A minibinder against a DsbE family thiol:disulfide interchange protein

The surface we are looking at is mostly helical, with a nonpolar middle of alanine, proline, phenylalanine and leucine, and charged side chains around it. It belongs to our target, a DsbE family thiol:disulfide interchange protein from Rhodospirillaceae, and an 82-residue minibinder covers it with four strands.

Here is the target: MPSTLIDQPVPPTDLPGLRAGEAPLTDGEIKALAAKAPLLVNVFGSWCVPCRAEHPFLMELQKQGVTIIGLNQRDKPENAKAFLAALGDPFARIGIDAKGTASLEWGVYGVPETFVIDRAGTIRYRHVGAIDAEVLEEKLRPLLKSLAQ

And here is the starting binder: KYYSLTRYEKRGDIDFYATLFSLRGRFYFKALAEYENEDGFLDFDVLKEFEADGPLSEEQIEELLEEFDRLIDEFYEKFLRQ

Structure prediction before any mutation:
């Protein structure tokens, strides 16, 4: 079944920031960042085994200038921070979704999932499961390039 | 054109991960040990990481997987002595 959120605006989001001094992550901030360039929203957790496999591809996208927003689902903040310190931190913003309620608004049932947000703040694509090299090069990169025009 | 692999092994209370991928003429490798510290939180140790030019041959991938096995053995033995 296609996601009911495709071609819909980013859902209501209001989450505490994860990192020291990090402001709350809101749907307004996501839209403001997306207006500058299409971006990714990635739902992750330090407890999530497949998240480790995809992490290098998130780092590669960040190195290429892609903005990535993290939704840290049902995690301990200390574990999330240790995870990012070990694997690298590709996220421009990270919101804490301790109860998983924001993930439900995003229609997320499993982790990881990645959403592509266009410059209007509209969800244009959803990837369920870990990103691999094929998804990065054949789906995400071309879509981000197309949406940036 | 593209290659990616994640290897996992659990030994005792330690989870070991290796991620290898080749993308756009570059190769990346990272090996981690993951375990619970005294406070009940996750700790990670980077066993090895690097990036290099070029995609990997099958022989190079085999050598890295053998290296991962050696890194696991070395780390686990040191961990047991503590």
């Amino acid at each position: 079944m296609p996601s009911t959120l495709i071609d819909q605006p980013v859902p209501p989001t209001d989450l505490p920031g994860l990192r020291a001094g990090e402001a709350p992550l809101t749907d307004g901030e996501i839209k403001a960042l997306a207006a500058k360039a299409p971006l990714l929203v990635n739902v992750f957790g330090s407890w999530c085994v497949p998240c480790r496999a995809e992490h290098p591809f998130l780092m590669e996208l960040q190195k290429q200038g892609v903005t990535i927003i993290g939704l840290n689902q049902r995690d301990k903040p200390e574990n999330a921070k240790a995870f990012l310190a070990a694997l690298g931190d590709p996220f421009a913003r990270i919101g804490i979704d301790a109860k998983g309620t924001a993930s439900l608004e995003w229609g997320v049932y499993g982790v990881p999932e990645t959403f592509v947000i266009d410059r209007a703040g509209t969800i244009r694509y959803r990837h369920v499961g870990a990103i691999d090299a094929e998804v990065l090069e054949e789906k995400l990169r071309p879509l981000l390039k197309s949406l940036a025009q | 054109k593209y290659y990616s692999l994640t290897r996992y092994e659990k030994r005792g209370d330690i989870d070991f991960y290796a991620t290898l991928f080749s993308l756009r003429g570059r190769f990346y490798f990272k090996a981690l040990a993951e375990y619970e510290n005294e406070d009940g939180f996750l700790d990670f140790d980077v066993l090895k990481e690097f990036e290099a030019d070029g995609p990997l041959s099958e022989e190079q991938i085999e050598e890295l997987l053998e290296e991962f096995d050696r890194l696991i053995d070395e780390f686990y033995e040191k961990f047991l002595r503590q």

Every complex we discuss is a computed model, and every binding outcome a prediction rather than a measurement. Each trial makes substitutions in the best binder so far, which I call the baseline.

We begin with tyrosine 17 to leucine, on the binder's second strand, which is predicted to make binding superior to the baseline. Tyrosine lies against the target's Arg52, while leucine touches both Arg52 and Ala53. Elsewhere, binder Asp15 gains a salt bridge to Arg52, binder Tyr8 meets Val49, and binder Ser4 hydrogen bonds to the Ala133 backbone, though binder Phe44 loses Leu87. The smaller side chain may let the sheet settle closer. We carry Leu17 forward.

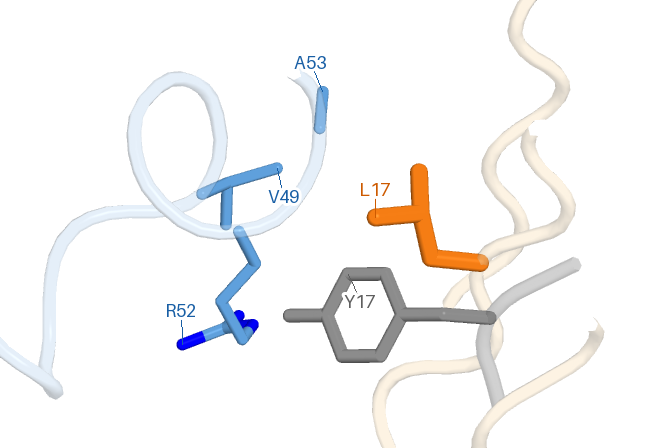
Tyrosine 17 to leucine, with the old side chain gray, the new one orange, and target Val49, Arg52 and Ala53 blue. The close-ups each come from a single predicted structure, whose polar contacts are dashed; a bond that most other predictions lack is treated as absent in the text.

As a result of phenylalanine 44 to tyrosine, on the fourth strand, much predicted affinity is lost. The phenylalanine sits among target Ser46, Arg52, Ala82, Phe83 and Ala86, and the variant cannot be placed reliably. I infer that this largely nonpolar niche accommodates an added hydroxyl poorly.

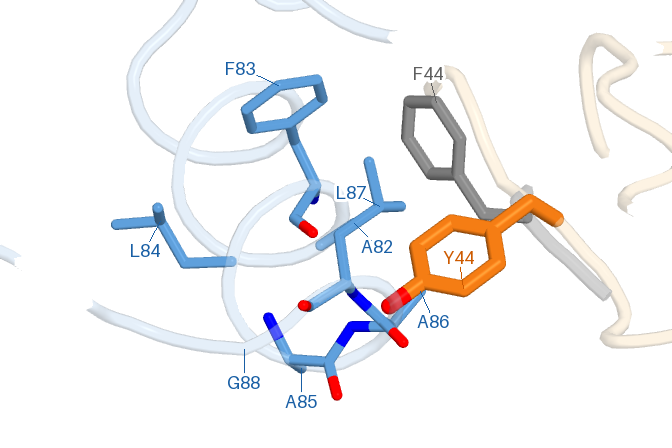
Phenylalanine 44 to tyrosine, overlaid on the earlier pose, with target Ala82, Phe83, Ala86 and Leu87.

Comparing leucine 17 to lysine with the baseline, the computed outcome is strongly negative for binding. Leucine's contacts with target Arg52 and Ala53 give way to an uncertain complex. Lysine would bring a positive charge beside the arginine, which neither leucine nor tyrosine does.

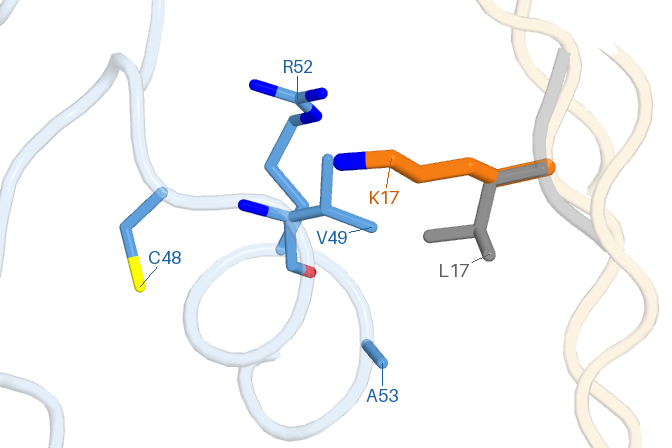
Leucine 17 to lysine, overlaid on the earlier pose, with target Val49, Arg52 and Ala53.

With leucine 23 to glutamate and phenylalanine 44 to tyrosine together, interaction is expected to be heavily disfavored. Leu23, on the second strand, touches target Ala133, Leu136 and Glu137, so a glutamate could face repulsion. No dependable arrangement emerges, but Tyr44 does that alone, so we cannot judge Glu23 separately.

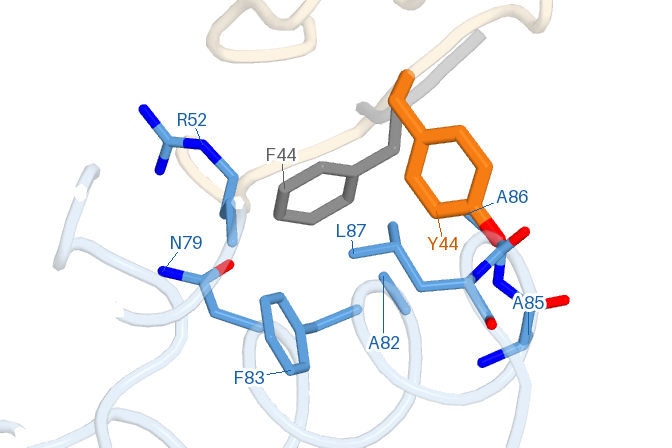
Phenylalanine 44 to tyrosine, overlaid on the earlier pose, with target Arg52, Ala82, Phe83 and Ala86.

When we combine lysine 30 to glutamate with leucine 42 to alanine, the modeled interaction suffers greatly. Lys30, on the third strand, hydrogen bonds to the backbone of target Ala86. Leu42, on the fourth, touches target Ser46 and Asn79, and its backbone bonds to the latter. The variant's placement is unclear. Glutamate cannot donate lysine's hydrogen bond and alanine offers less surface, so either could be responsible.

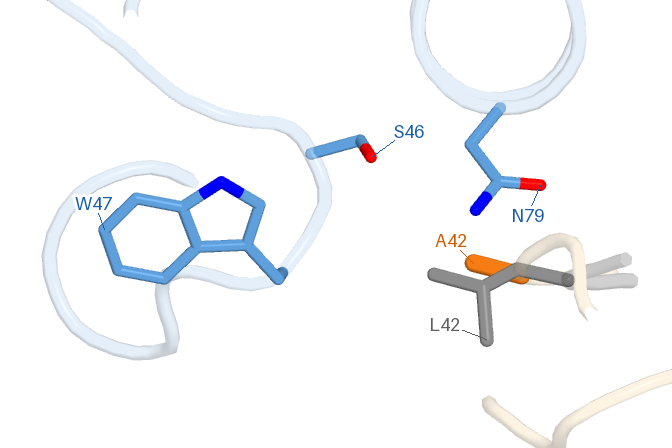
Leucine 42 to alanine, overlaid on the earlier pose, with target Ser46, Trp47 and Asn79.

For aspartate 15 to glutamate with phenylalanine 21 to tyrosine, both on the second strand, the predicted verdict is highly detrimental. In the baseline, Asp15 pairs with target Arg52, and Phe21 covers target Pro56 and Phe57. The variant gives no trustworthy contacts. One substitution lengthens an acid and the other brings a hydroxyl to a nonpolar patch, and this trial cannot separate them.

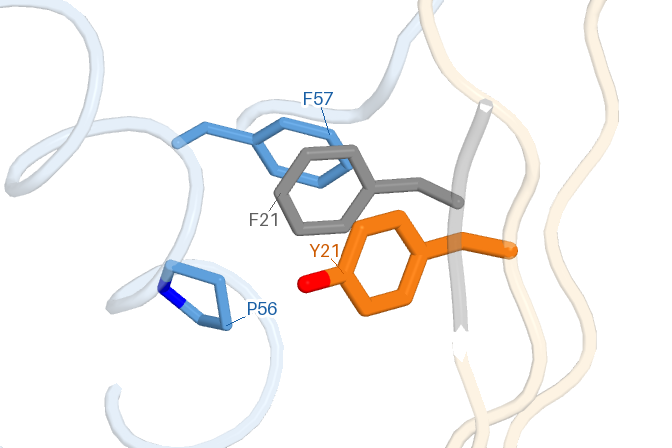
Phenylalanine 21 to tyrosine, with target Pro56 and Phe57.

Threonine 19 to glutamine is predicted to make binding far inferior to the baseline. This second-strand threonine rests on target Pro56, and with glutamine the binder finds no convincing position. Perhaps the middle of the interface lacks room for a longer polar side chain.

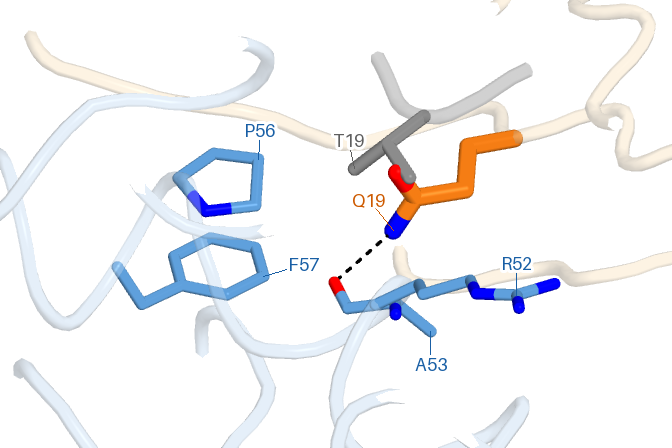
Threonine 19 to glutamine, with target Arg52, Ala53, Pro56 and Phe57.

As a result of tyrosine 2 to serine and serine 4 to glycine, on the first strand, predicted affinity falls sharply. Tyr2 spans target Ala133, Glu134, Glu137 and Glu138, hydrogen bonding to the last. Ser4 touches target Phe57 and bonds to the Ala133 backbone. The complex becomes poorly defined, possibly through losing these contacts, and glycine may also loosen the strand.

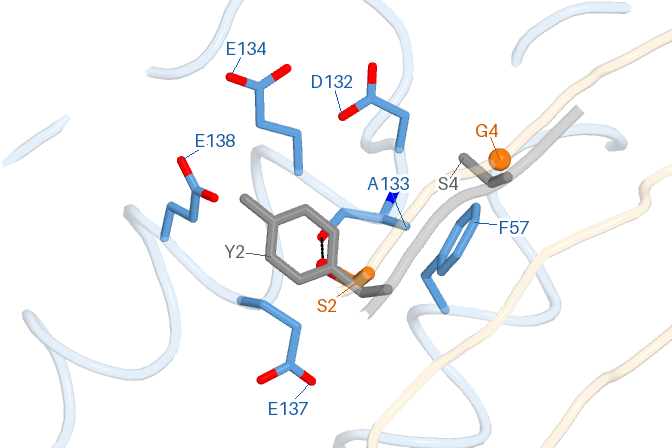
Tyrosine 2 to serine and serine 4 to glycine, with target Phe57, Ala133, Glu137 and Glu138.

Taking tyrosine 2 to alanine alone, the computed outcome is strongly negative for binding. Again there is no reliable placement, although binder Ser4 remains. A methyl group presumably cannot replace the ring's broad contact or its hydrogen bond to target Glu138.

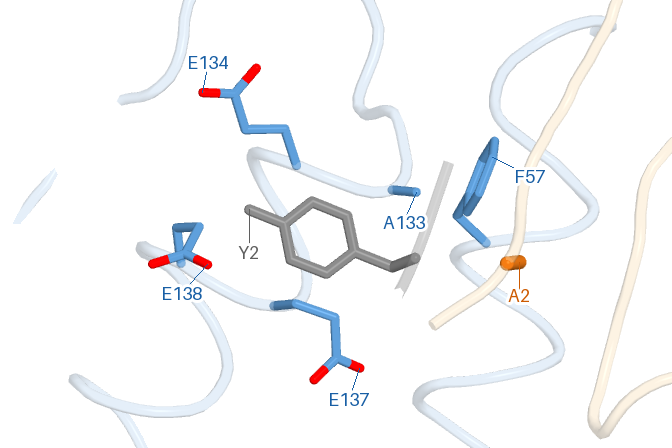
Tyrosine 2 to alanine, overlaid on the earlier pose, with target Ala133, Glu134, Glu137 and Glu138.

With tyrosine 2 to asparagine, interaction is expected to be disfavored. Asparagine keeps contact with target Glu137 but gives up Ala133, Glu134 and Glu138, including the hydrogen bond. The setback is milder than with alanine, yet it suggests that polarity without tyrosine's size and reach is insufficient.

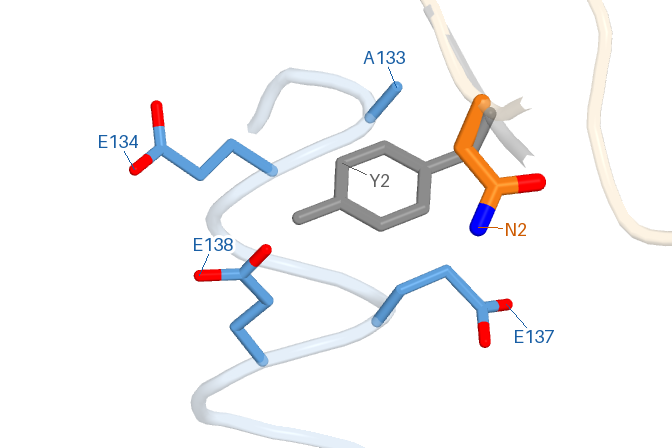
Tyrosine 2 to asparagine, with target Ala133, Glu134, Glu137 and Glu138.

When we change aspartate 15 to glutamate alone, the modeled interaction benefits greatly. Both acids form a salt bridge with target Arg52, but binder Thr19 now also hydrogen bonds to the target's Ala53 backbone. The extra methylene may preserve the charge pair while letting the strand sit more comfortably. Glu15 joins the baseline, and this points to Tyr21 as the likely problem in the earlier pairing.

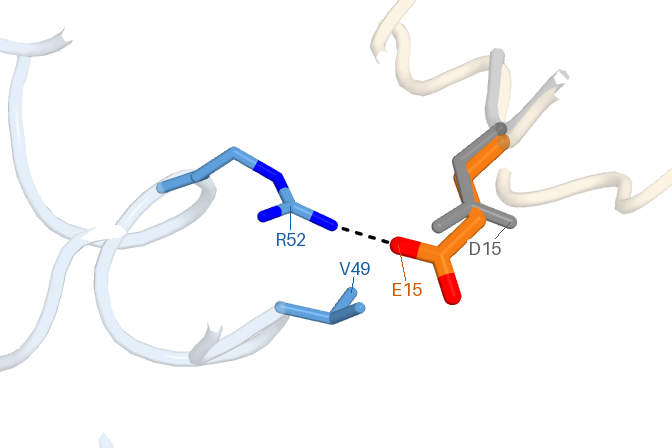
Aspartate 15 to glutamate, with target Val49 and Arg52.

For arginine 24 to proline with glutamate 34 to valine, the predicted verdict is beneficial. Arg24, in a binder loop, forms a salt bridge with target Glu137 but lies near the target's positive Arg141, whereas proline only grazes Glu137. On the third strand, valine keeps Glu34's contact with target Arg52 without the salt bridge. Meanwhile binder Arg26 gains contact with Glu60, binder Leu23 shifts from Leu136 toward Ala133, and binder Glu51 loses its salt bridge to Lys63.

Notice that the prediction improves despite losing salt bridges. Relief of repulsion, a stiffer loop and valine's preference for strands could all contribute, and neither substitution can take sole credit. We carry both forward.

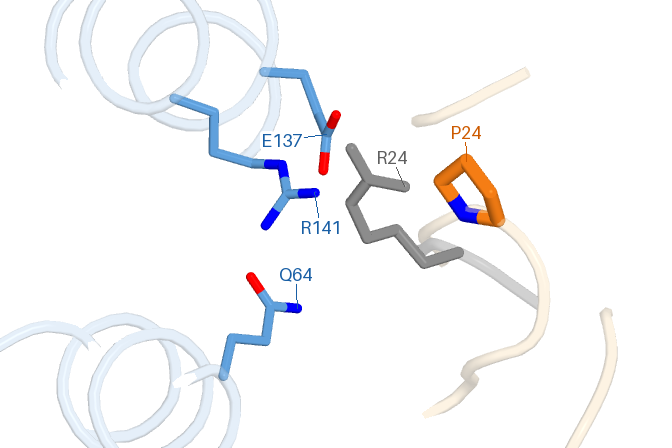
Arginine 24 to proline, with target Gln64, Glu137 and Arg141.

Proline 24 to alanine is predicted to make binding far inferior to this baseline. Proline's faint contact with target Glu137 does not explain why the complex becomes uncertain. Possibly alanine supplies neither proline's backbone restraint nor arginine's compensating salt bridge.

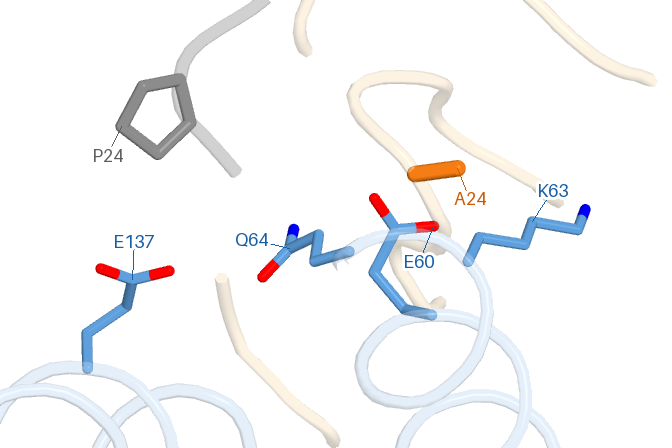
Proline 24 to alanine, overlaid on the earlier pose, with target Glu60, Lys63, Gln64 and Glu137.

As a result of phenylalanine 41 to leucine, on the fourth strand, predicted affinity is essentially neither gained nor lost. The ring lies across target Lys76, Glu78 and Asn79, while leucine retains only Glu78. In possible compensation, binder Gly40 makes a backbone hydrogen bond to Lys76, and binder Leu42 picks up Ser46. We keep Phe41.

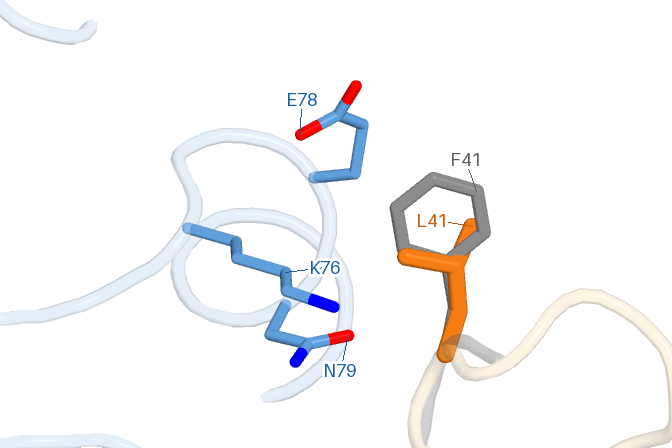
Phenylalanine 41 to leucine, with target Lys76, Glu78 and Asn79.

Comparing tyrosine 2 to phenylalanine plus arginine 26 to glutamate with the baseline, the computed outcome is strongly negative for binding. Phenylalanine still touches target Ala133 and Glu137 but loses Glu134 and Glu138, along with the hydrogen bond. On the third strand, Glu26 replaces a salt bridge to target Glu60 with a meeting of like charges. Both changes look costly, and we cannot divide the blame.

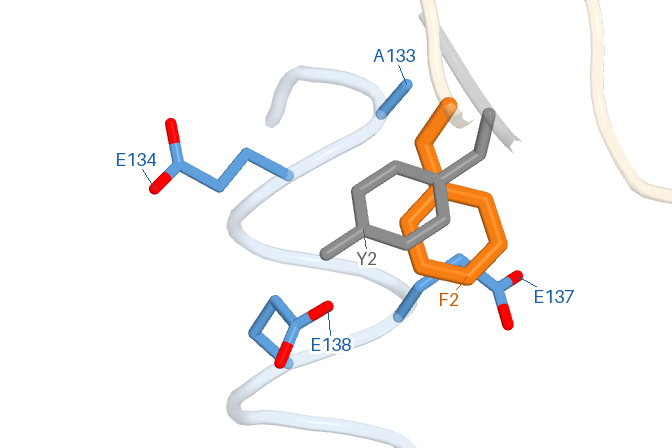
Tyrosine 2 to phenylalanine, with target Ala133, Glu134, Glu137 and Glu138.

With glutamate 51 to glycine, interaction is expected to be roughly unaffected. By now this fourth-strand glutamate only brushes target Lys63, and glycine makes no lasting contact, so there seems little to lose. The baseline keeps Glu51.

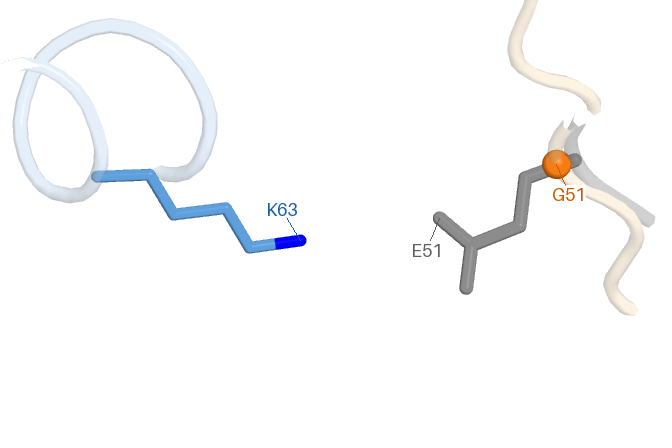
Glutamate 51 to glycine, with target Lys63.

When we change leucine 32 to valine, on the third strand, the modeled interaction is about the same. Both side chains reach target Leu87, which binder Lys30 now touches too. Either aliphatic residue apparently serves, and we keep Leu32.

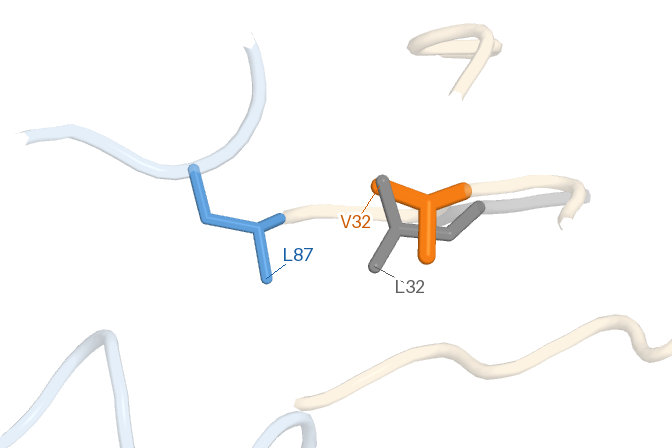
Leucine 32 to valine, with target Leu87.

For phenylalanine 41 to asparagine, the predicted effect is inconsequential. Asparagine only skims target Lys76, Glu78 and Asn79, while the backbone bond from binder Gly40 to Lys76 appears again. As with leucine, this polar edge seems not to need a ring. The baseline stands.

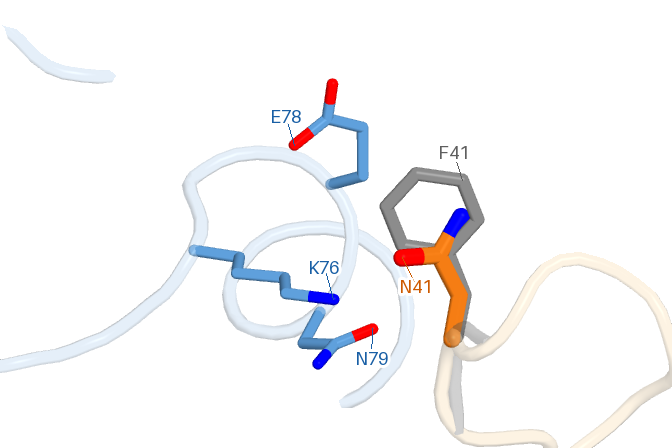
Phenylalanine 41 to asparagine, with target Lys76, Glu78 and Asn79.

The best design overall therefore carries tyrosine 17 to leucine, aspartate 15 to glutamate, arginine 24 to proline and glutamate 34 to valine. It is predicted to bind far better than the start, through a confidently modeled interface.

Here is its sequence: KYYSLTRYEKRGDIEFLATLFSLPGRFYFKALAVYENEDGFLDFDVLKEFEADGPLSEEQIEELLEEFDRLIDEFYEKFLRQ

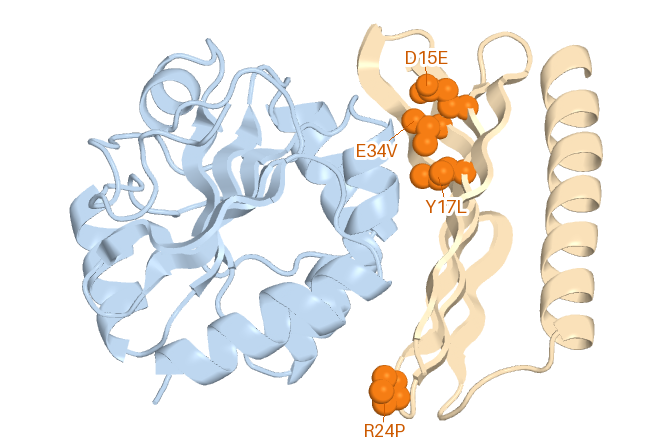
The whole final complex, with the target pale blue, the binder pale orange, and side chains that differ from the start as orange spheres.

So what does this target want? Around its Arg52 and Ala53, the predictions favor glutamate's longer reach at binder position 15 and a medium-sized aliphatic side chain at 17. On the nonpolar middle, they favor a compact threonine at 19, phenylalanine at 44 against target Ala82, Phe83 and Ala86, and probably phenylalanine at 21 over target Pro56 and Phe57. At the acidic edge, they favor tyrosine at 2, offering both a broad ring and a hydrogen bond to target Glu138. Proline suits the loop at 24, while support for binder Val34, Arg26, Lys30 and Leu42 comes only from paired substitutions.

The predictions argue against adding hydroxyls to those central rings, shrinking position 2, lengthening 19 to glutamine or putting alanine at 24. They also discourage positive charge beside target Arg52 and, less certainly, negative charge beside target Glu60. Binder positions 32, 41 and 51 tolerate the substitutions tried, and appear to offer the most freedom.